Side-chain changes in a nanobody designed against GTF2IRD1

The surface that the nanobody covers on general transcription factor II-I repeat domain-containing protein 1 (GTF2IRD1) is a largely nonpolar patch formed by helices, strands and loops, with basic side chains and exposed backbone nearby. All structures and binding outcomes described here are computed, and none is measured.

The target sequence is: GSSGSSGLREQVKELFNEKYGEALGLNRPVLVPYKLIRDSPDAVEVTGLPDDIPFRNPNTYDIHRLEKILKAREHVRMVIINQSGPSSG

The starting nanobody is: QVQLQESGGGLVQAGGSLRLSCAASGSIDSSSILGWYRQAPGKQRELVAHSPIAGLALYADSVKGRFTISRDNAKNTVYLQMNSLKPEDTAVYYCNAYVLEDDDYYEEYWGQGTQVTVSS

Predicted complex (target, then binder):
Amino acid sequence: GSSGSSGLREQVKELFNEKYGEALGLNRPVLVPYKLIRDSPDAVEVTGLPDDIPFRNPNTYDIHRLEKILKAREHVRMVIINQSGPSSG
Amino acid sequence: QVQLQESGGGLVQAGGSLRLSCAASGSIDSSSILGWYRQAPGKQRELVAHSPIAGLALYADSVKGRFTISRDNAKNTVYLQMNSLKPEDTAVYYCNAYVLEDDDYYEEYWGQGTQVTVSS
Repeated sequence: GSSGSSGLREQVKELFNEKYGEALGLNRPVLVPYKLIRDSPDAVEVTGLPDDIPFRNPNTYDIHRLEKILKAREHVRMVIINQSGPSSG
Repeated sequence: QVQLQESGGGLVQAGGSLRLSCAASGSIDSSSILGWYRQAPGKQRELVAHSPIAGLALYADSVKGRFTISRDNAKNTVYLQMNSLKPEDTAVYYCNAYVLEDDDYYEEYWGQGTQVTVSS
């Protein structure tokens, strides 16, 4: 098979979908709603990305950023910011 | 296919409250994202609130502390409780759903809108 940015891009998309599904409390990947997040950038907090890489739709990353993200994949965490009310937990 | 129907709009005095409801006529699953947008005359439609899953809620800064979104998955219904209403909240309020299709893309659905008018 061919190597290149499309394979790496798909792997990063799958990583983010896995983390989003986990953030929803589900046992499966769920497609990240990038359009909605663009409209509400504080909706999702992503940590564990390399320091120079903002969270964005993987279609917008160059190949070097895709490679860096995959090398750091075990550190990537995603949390949906919940504004329903205060919690001590 | 999903159809969305809003209700609960109307005329209210500043400082008052309204509760909007939006019933979905098709199946929506737990991963569907439900929300409310609004559009005042001459302005662009703007996000008010969305709920990515039952129990989670996100708000525009202009409504935080005053509006509360909630959803009832058993009834396929999302609500917007609007308190401490101000004249600047006057707009047509639209229910919105992002429904995941074939794990491949979100299909977006909109209601017809319900008018909210806040008088001083």

Each of the binder's complementarity-determining regions (CDRs) takes part. In CDR1, Ile33 rests on target Pro33 and Leu36. In CDR2, His50 meets target Leu36, Ile53 covers target Leu24 and Leu26, and residues 55 to 59 follow the target from Ile80 to Ser84. In CDR3, Tyr98, Leu100 and Tyr106 lie over target Leu36, Leu31 and Pro33, while Glu108 forms a salt bridge with target Lys35. Each trial alters the running best, initially this design, and substitutions always refer to the binder.

Trial 1 combines Ile33Tyr, Ile53Phe, Gly55Leu and Tyr106Phe, and scores below the starting design. Both isoleucines originally sit on nonpolar target side chains, where aromatic rings may be too bulky. The variant has no reliable pose, however, so its contacts are unknown.

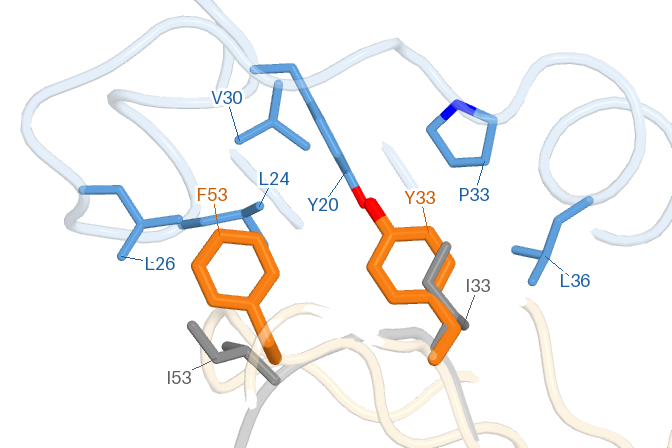
Ile33Tyr and Ile53Phe overlaid on the earlier pose near target Leu24, Leu26, Pro33 and Leu36, with old side chains gray, new ones orange and target residues blue. Throughout, dashed lines are the polar contacts of just the one model drawn; the text goes by what most predictions agree on, which may be fewer bonds.

In trial 2, Ser31Asn, Leu56His, Leu58Ile and Leu100Phe are predicted to impair binding greatly. The replaced leucines touch target residues including Ile80, Ala43 and Leu31. Polar histidine may suit target Ile80 poorly, but the new complex is too uncertain to single out a cause.

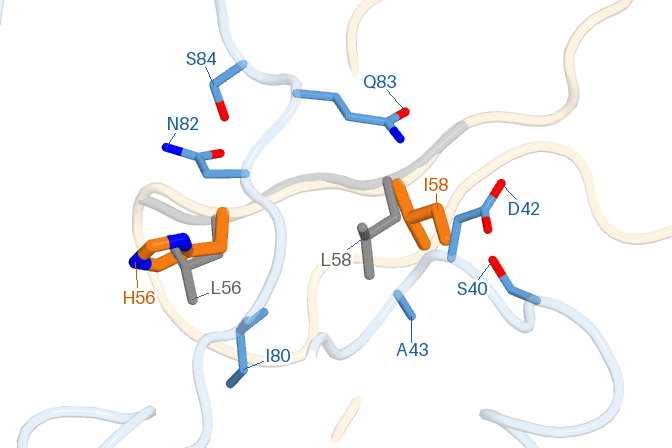
Leu56His and Leu58Ile overlaid on the earlier pose near target Ala43, Ile80 and Asn82.

With Ser30Ala, Ser31Ile, Gly55Ala and Leu100Arg, trial 3 underperforms badly in silico. No dependable pose emerges. Binder Gly55, whose backbone bonds to target Ser84, may adopt a shape that alanine resists, and arginine brings a bulky charge to a position facing target Leu31.

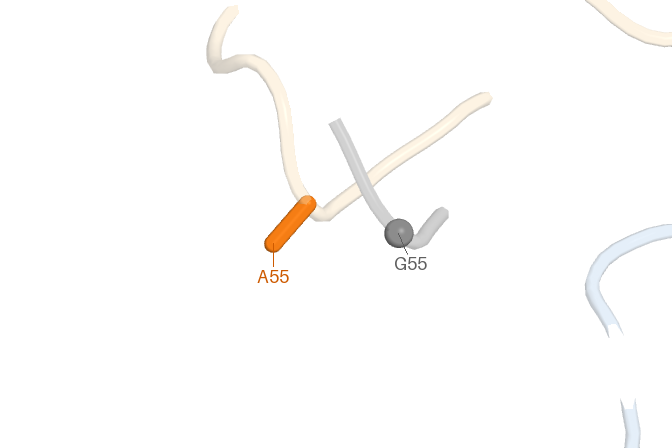
Gly55Ala, with no target residue near enough to be drawn.

Trial 4 makes only Ile33Gln and scores far below the running best. The variant cannot be placed with confidence. Because the substitution stands alone, it suggests that the isoleucine's fit against target Pro33 and Leu36 matters, and that a flexible polar amide cannot replace it.

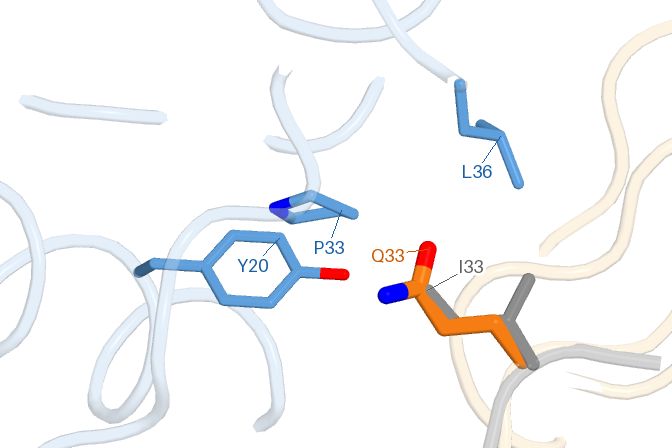
Ile33Gln overlaid on the earlier pose near target Tyr20, Pro33 and Leu36.

Leu100Asp, in trial 5, leaves predicted binding about unchanged and is not kept. Aspartate lies against target Leu31 as leucine does, so this position apparently needs no large nonpolar group. The backbone hydrogen bond from binder Gly55 to target Ser84 disappears without evident net cost.

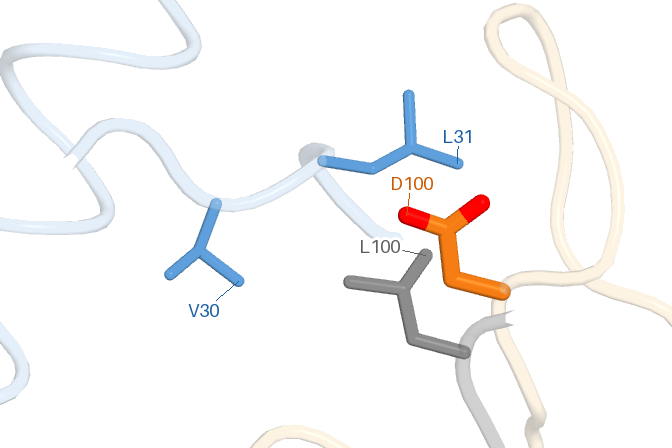
Leu100Asp beside target Val30 and Leu31.

Trial 6 introduces Ser31Ile, Leu56Asn, Ala57Leu and Tyr106Asp, and scores far below the running best. Smaller polar residues replace the leucine on target Ile80 and the ring on target Leu31 and Pro33. Lost nonpolar burial is a plausible cause, though there is no trustworthy pose to check.

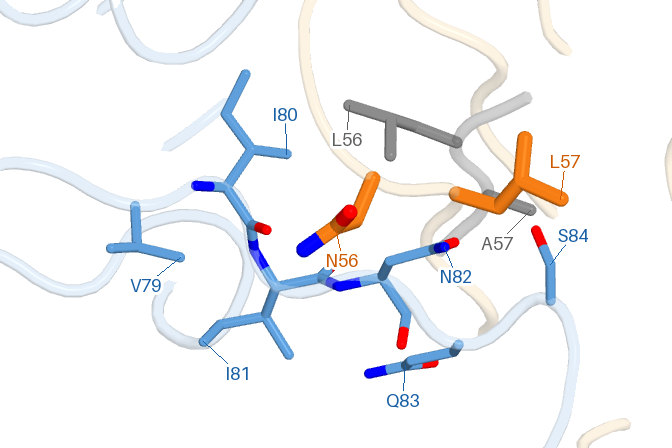
Ala57Leu and Leu56Asn overlaid on the earlier pose along target Val79 to Ser84.

Trial 7 brings together Ser31Asp, Pro52Phe, Ala57Ser and Leu100Asp, and outperforms the starting design in silico, becoming the running best. Where serine has no stable partner, binder Asp31 forms a salt bridge with target Arg28 and touches target Val30. Binder Pro52 only grazes the surface, whereas phenylalanine settles on target Leu24 and Leu36. Binder Ser57 keeps the backbone pairing with target Gln83, although the bonds from binder positions 57 and 55 to target Asn82 and Ser84 go. Binder Tyr106 also gains target Val32, and binder Asp100 stays on target Leu31. The new charge pair and aromatic packing are likely contributors, but neither is tested alone.

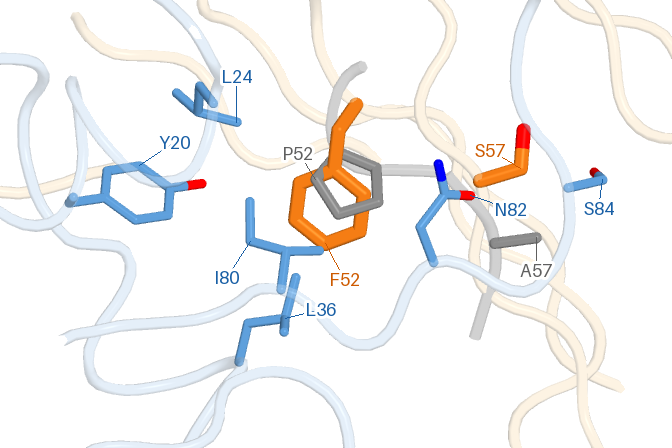
Ala57Ser and Pro52Phe among target Leu24, Leu36, Ile80 and Asn82.

In trial 8, Phe52Ile, Ile53Arg, Tyr98Phe and Tyr106Arg score far below the new running best. Binder Ile52 hardly reaches the target, and Arg53 trades packing on target Leu24 and Leu26 for a hydrogen bond to the former's backbone. Binder Arg106 keeps the bond to the backbone of target Leu31 but packs only against target Pro33. Since binder Phe98 still covers target Leu36, thinner nonpolar contact at the other positions seems the likelier cause.

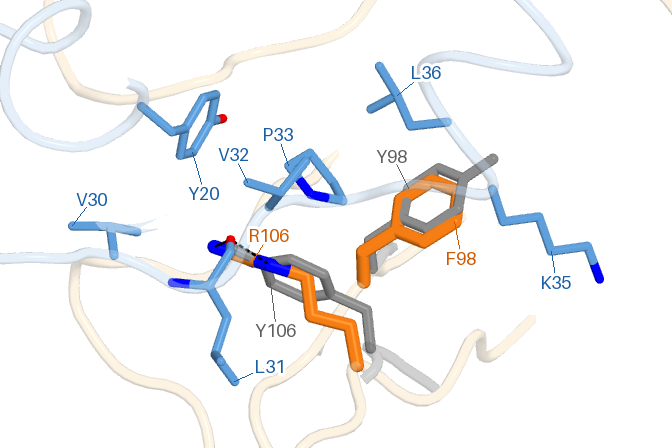
Tyr106Arg and Tyr98Phe near target Leu31, Pro33, Lys35 and Leu36.

Ser57Lys, Asp103Tyr, Tyr105Asn and Tyr106Arg make up trial 9, which is predicted to impair binding severely. Its binding geometry is unresolved. The binder again loses the ring that spans target Leu31 to Pro33, and its added positive charge may be unwelcome near target Arg28 and Lys35.

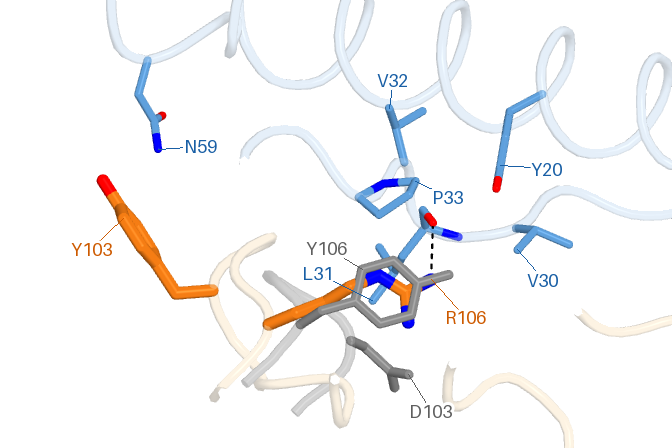
Tyr106Arg and Asp103Tyr near target Val30 to Pro33.

Trial 10 tests Leu58Asn alone, which is predicted to improve binding and is carried forward. Asparagine retains the leucine's contact with target Ala43, while binder Phe52 now reaches target Val44. The smaller side chain may let CDR2 settle more closely, so that the benefit arises at a neighboring position.

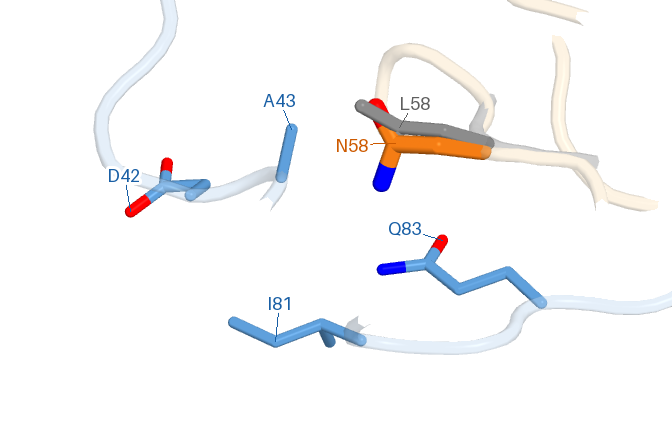
Leu58Asn beside target Asp42, Ala43, Ile81 and Gln83.

Trial 11, with Ile33Asn, Ala54Pro, Tyr106Leu and Glu108Gln, underperforms in silico. Binder Asn33 gains a hydrogen bond to target Tyr20 but leaves target Pro33. Leucine at 106 lacks the bond to the backbone of target Leu31, neutral glutamine gives up the salt bridge with target Lys35, and position 54 remains unengaged. New contacts elsewhere, including a hydrogen bond from binder Tyr37 to target Asp39, apparently fail to compensate.

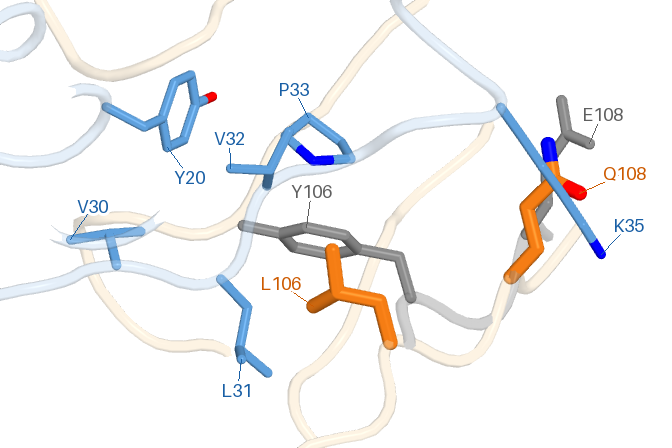
Tyr106Leu and Glu108Gln near target Leu31, Pro33 and Lys35.

In trial 12, Ala54Val, Asp103Gly, Asp104Glu and Tyr105Phe score above the running best, and all are retained. Both before and after, binder position 54 has no lasting contact and positions 103 to 105 merely brush target Leu31. The contacts do not explain the gain.

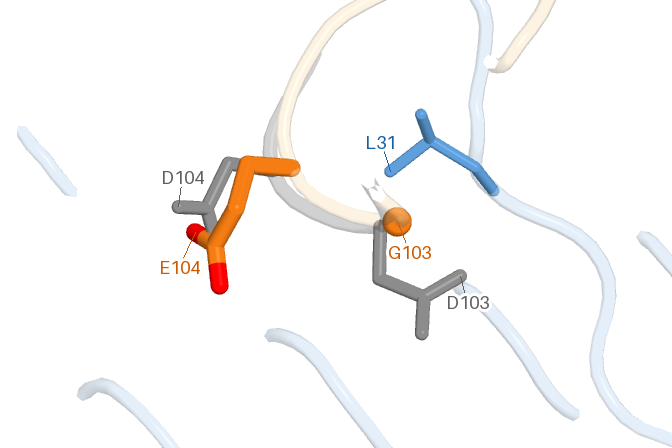
Asp103Gly and Asp104Glu beside target Leu31.

Trial 13 restores starting residues through Phe52Pro, Ser57Ala, Asn58Leu and Asp100Leu, and scores far below the running best. Binder Phe52 by now lies among target Leu36, Ala43, Val44 and Ile80, and proline vacates that site. Binder Ala57 loses the backbone pairing with target Gln83. Leucine at 58 gains contact along target Ile80 to Asn82, and leucine at 100 stays on target Leu31, but these seem insufficient to offset the losses.

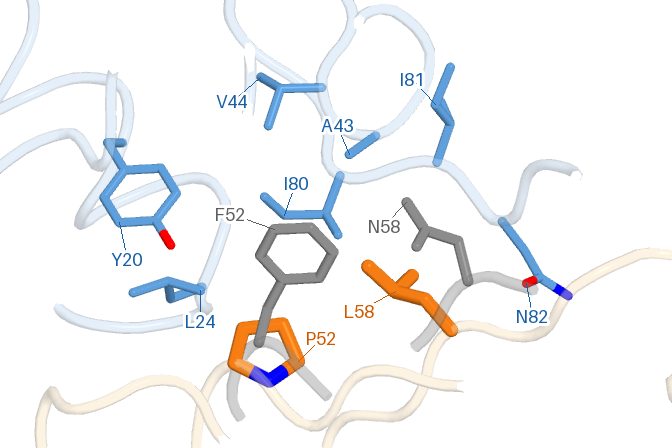
Asn58Leu and Phe52Pro near target Ala43, Val44 and Ile80 to Asn82.

Ile53Met, Leu56Gly, Ser57Leu and Gly103Leu, in trial 14, are predicted to impair binding sharply. Glycine removes the side chain lying on target Leu24 and Ile80, methionine misses target Leu26, and binder Phe52 also loses target Ile80. The backbone pairing at position 57 survives, and binder Leu103 adds contact along target Pro29 to Leu31. Packing at this edge may be worth less than packing around target Ile80.

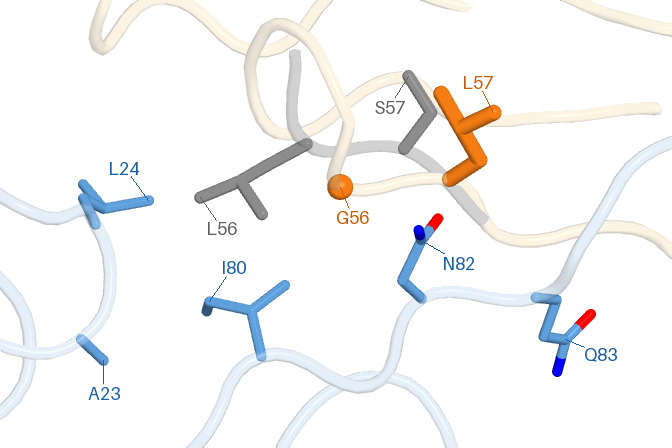
Ser57Leu and Leu56Gly near target Leu24, Ile80 and Gln83.

Trial 15 makes Asp29Ser and scores about level with the running best, which stays as it is. Neither side chain holds a steady contact with the target, consistent with a position outside the interface.

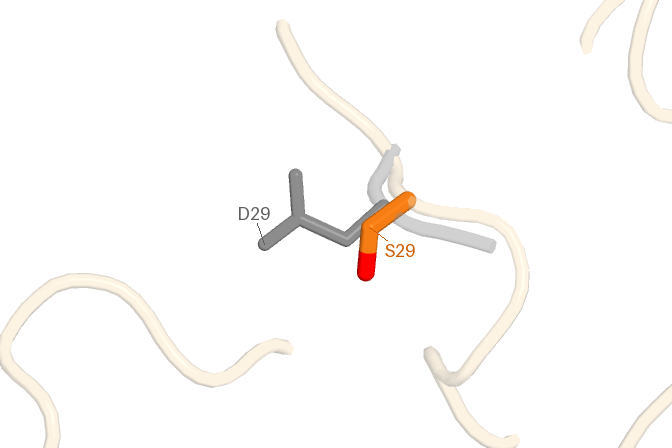
Asp29Ser, with no target residue within drawing range.

Trial 16 combines Ser57Ala, Tyr59Thr, Tyr106Trp and Glu108Asp, and underperforms in silico. Binder Ala57, Thr59 and Trp106 add hydrogen bonds to target Asn82, Gln83 and Val32 respectively, and Asp108 preserves the salt bridge with target Lys35. These contacts leave the decline unexplained, and show that extra hydrogen bonds need not improve predicted binding.

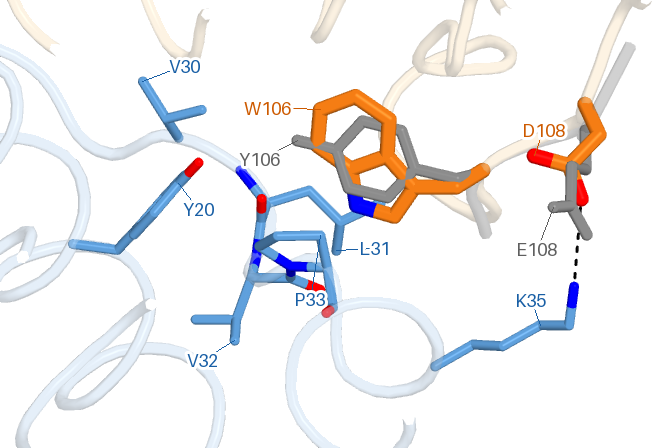
Tyr106Trp and Glu108Asp near target Leu31, Val32, Pro33 and Lys35.

With Phe52Asn, Leu56His, Tyr98Asn and Phe105His, trial 17 scores far below the running best. The variant's position on the target is uncertain. More polar groups replace side chains that cover target Leu24, Leu36, Val44 and Ile80, and would probably shed water there with little hydrogen bonding in return.

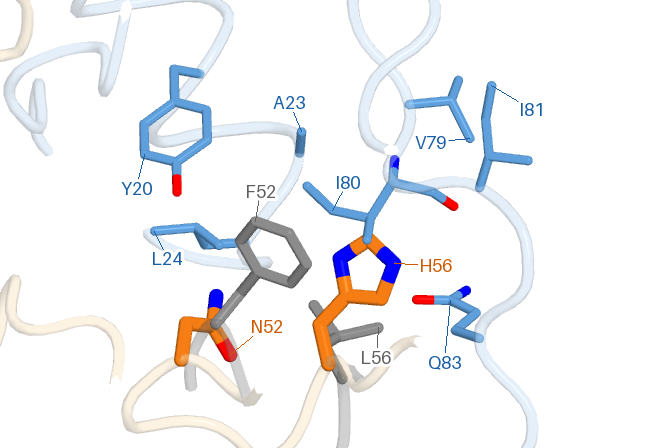
Leu56His and Phe52Asn overlaid on the earlier pose near target Tyr20, Leu24 and Ile80.

In trial 18, Phe52Pro, Ile53Gly, Asn58Leu and Glu104Asp underperform by a wide margin in silico. No reliable arrangement is found. Removing both the ring beside target Leu36 and the isoleucine on target Leu24 and Leu26 presumably strips CDR2 of much of its nonpolar contact.

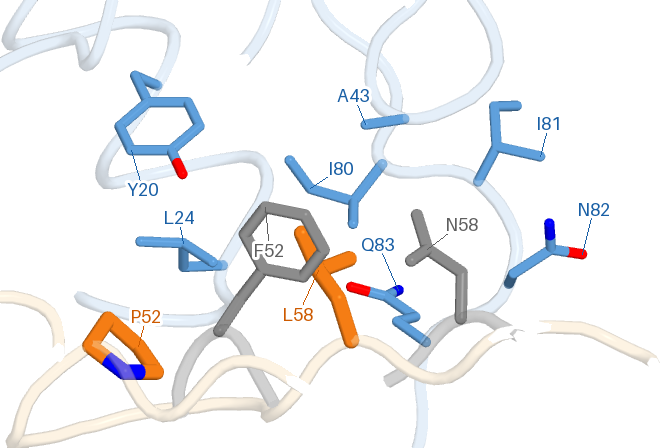
Asn58Leu and Phe52Pro near target Leu24, Ala43, Ile80 and Ile81.

Trial 19 introduces Asp31Ala, Phe52Tyr, Leu56Tyr and Glu104Lys, and is predicted to impair binding greatly. Alanine keeps contact with target Val30 but cannot pair with target Arg28. Binder Tyr52 retains only target Ile80, Tyr56 exchanges target Leu24 for Asn82, and binder Lys104 remains peripheral. The tyrosines may crowd the nonpolar site, although their effect cannot be separated from the changes in charge.

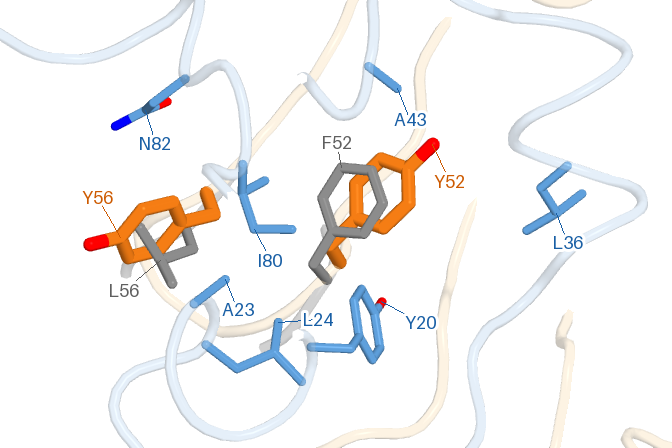
Phe52Tyr and Leu56Tyr among target Leu24, Leu36, Ile80 and Asn82.

The best design overall is that of trial 12, which scores far above the start and has a confidently predicted interface. It carries Ser31Asp, Pro52Phe, Ala54Val, Ala57Ser, Leu58Asn, Leu100Asp, Asp103Gly, Asp104Glu and Tyr105Phe.

Its sequence is: QVQLQESGGGLVQAGGSLRLSCAASGSIDSDSILGWYRQAPGKQRELVAHSFIVGLSNYADSVKGRFTISRDNAKNTVYLQMNSLKPEDTAVYYCNAYVDEDGEFYEEYWGQGTQVTVSS

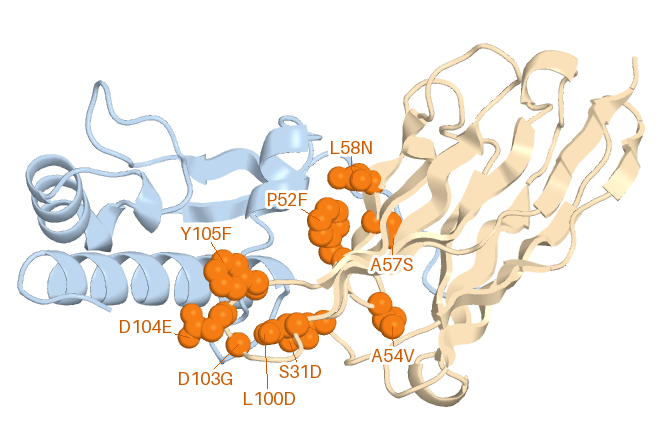
The whole final complex, with the target pale blue, the binder pale orange and side chains that differ from the start as orange spheres.

The predictions favor a binder with a closely fitted nonpolar center: Ile33 on target Pro33 and Leu36, Phe52 among target Leu36, Ala43, Val44 and Ile80, and Ile53 and Leu56 around target Leu24. Binder His50 and Tyr98 complete the cover of target Leu36, and binder Tyr106 lies along target Leu31 to Pro33. Around this center, the favored design places acidic residues at 31 and 108 opposite target Arg28 and Lys35, pairs the backbone of position 57 with target Gln83, and has asparagine rather than leucine at 58. Binder position 29 accepts aspartate or serine, and position 100 leucine or aspartate.

The predictions disfavor glutamine at binder position 33, along with combinations that make 52, 53 or 56 smaller or more polar, replace Tyr106, or remove the salt bridges. Of these preferences, only those at 33 and 58 rest on single substitutions, and the others are inferred from grouped changes. On the whole, the modelled interface rewards keeping the nonpolar patch covered more than adding hydrogen bonds or contacts at its edge.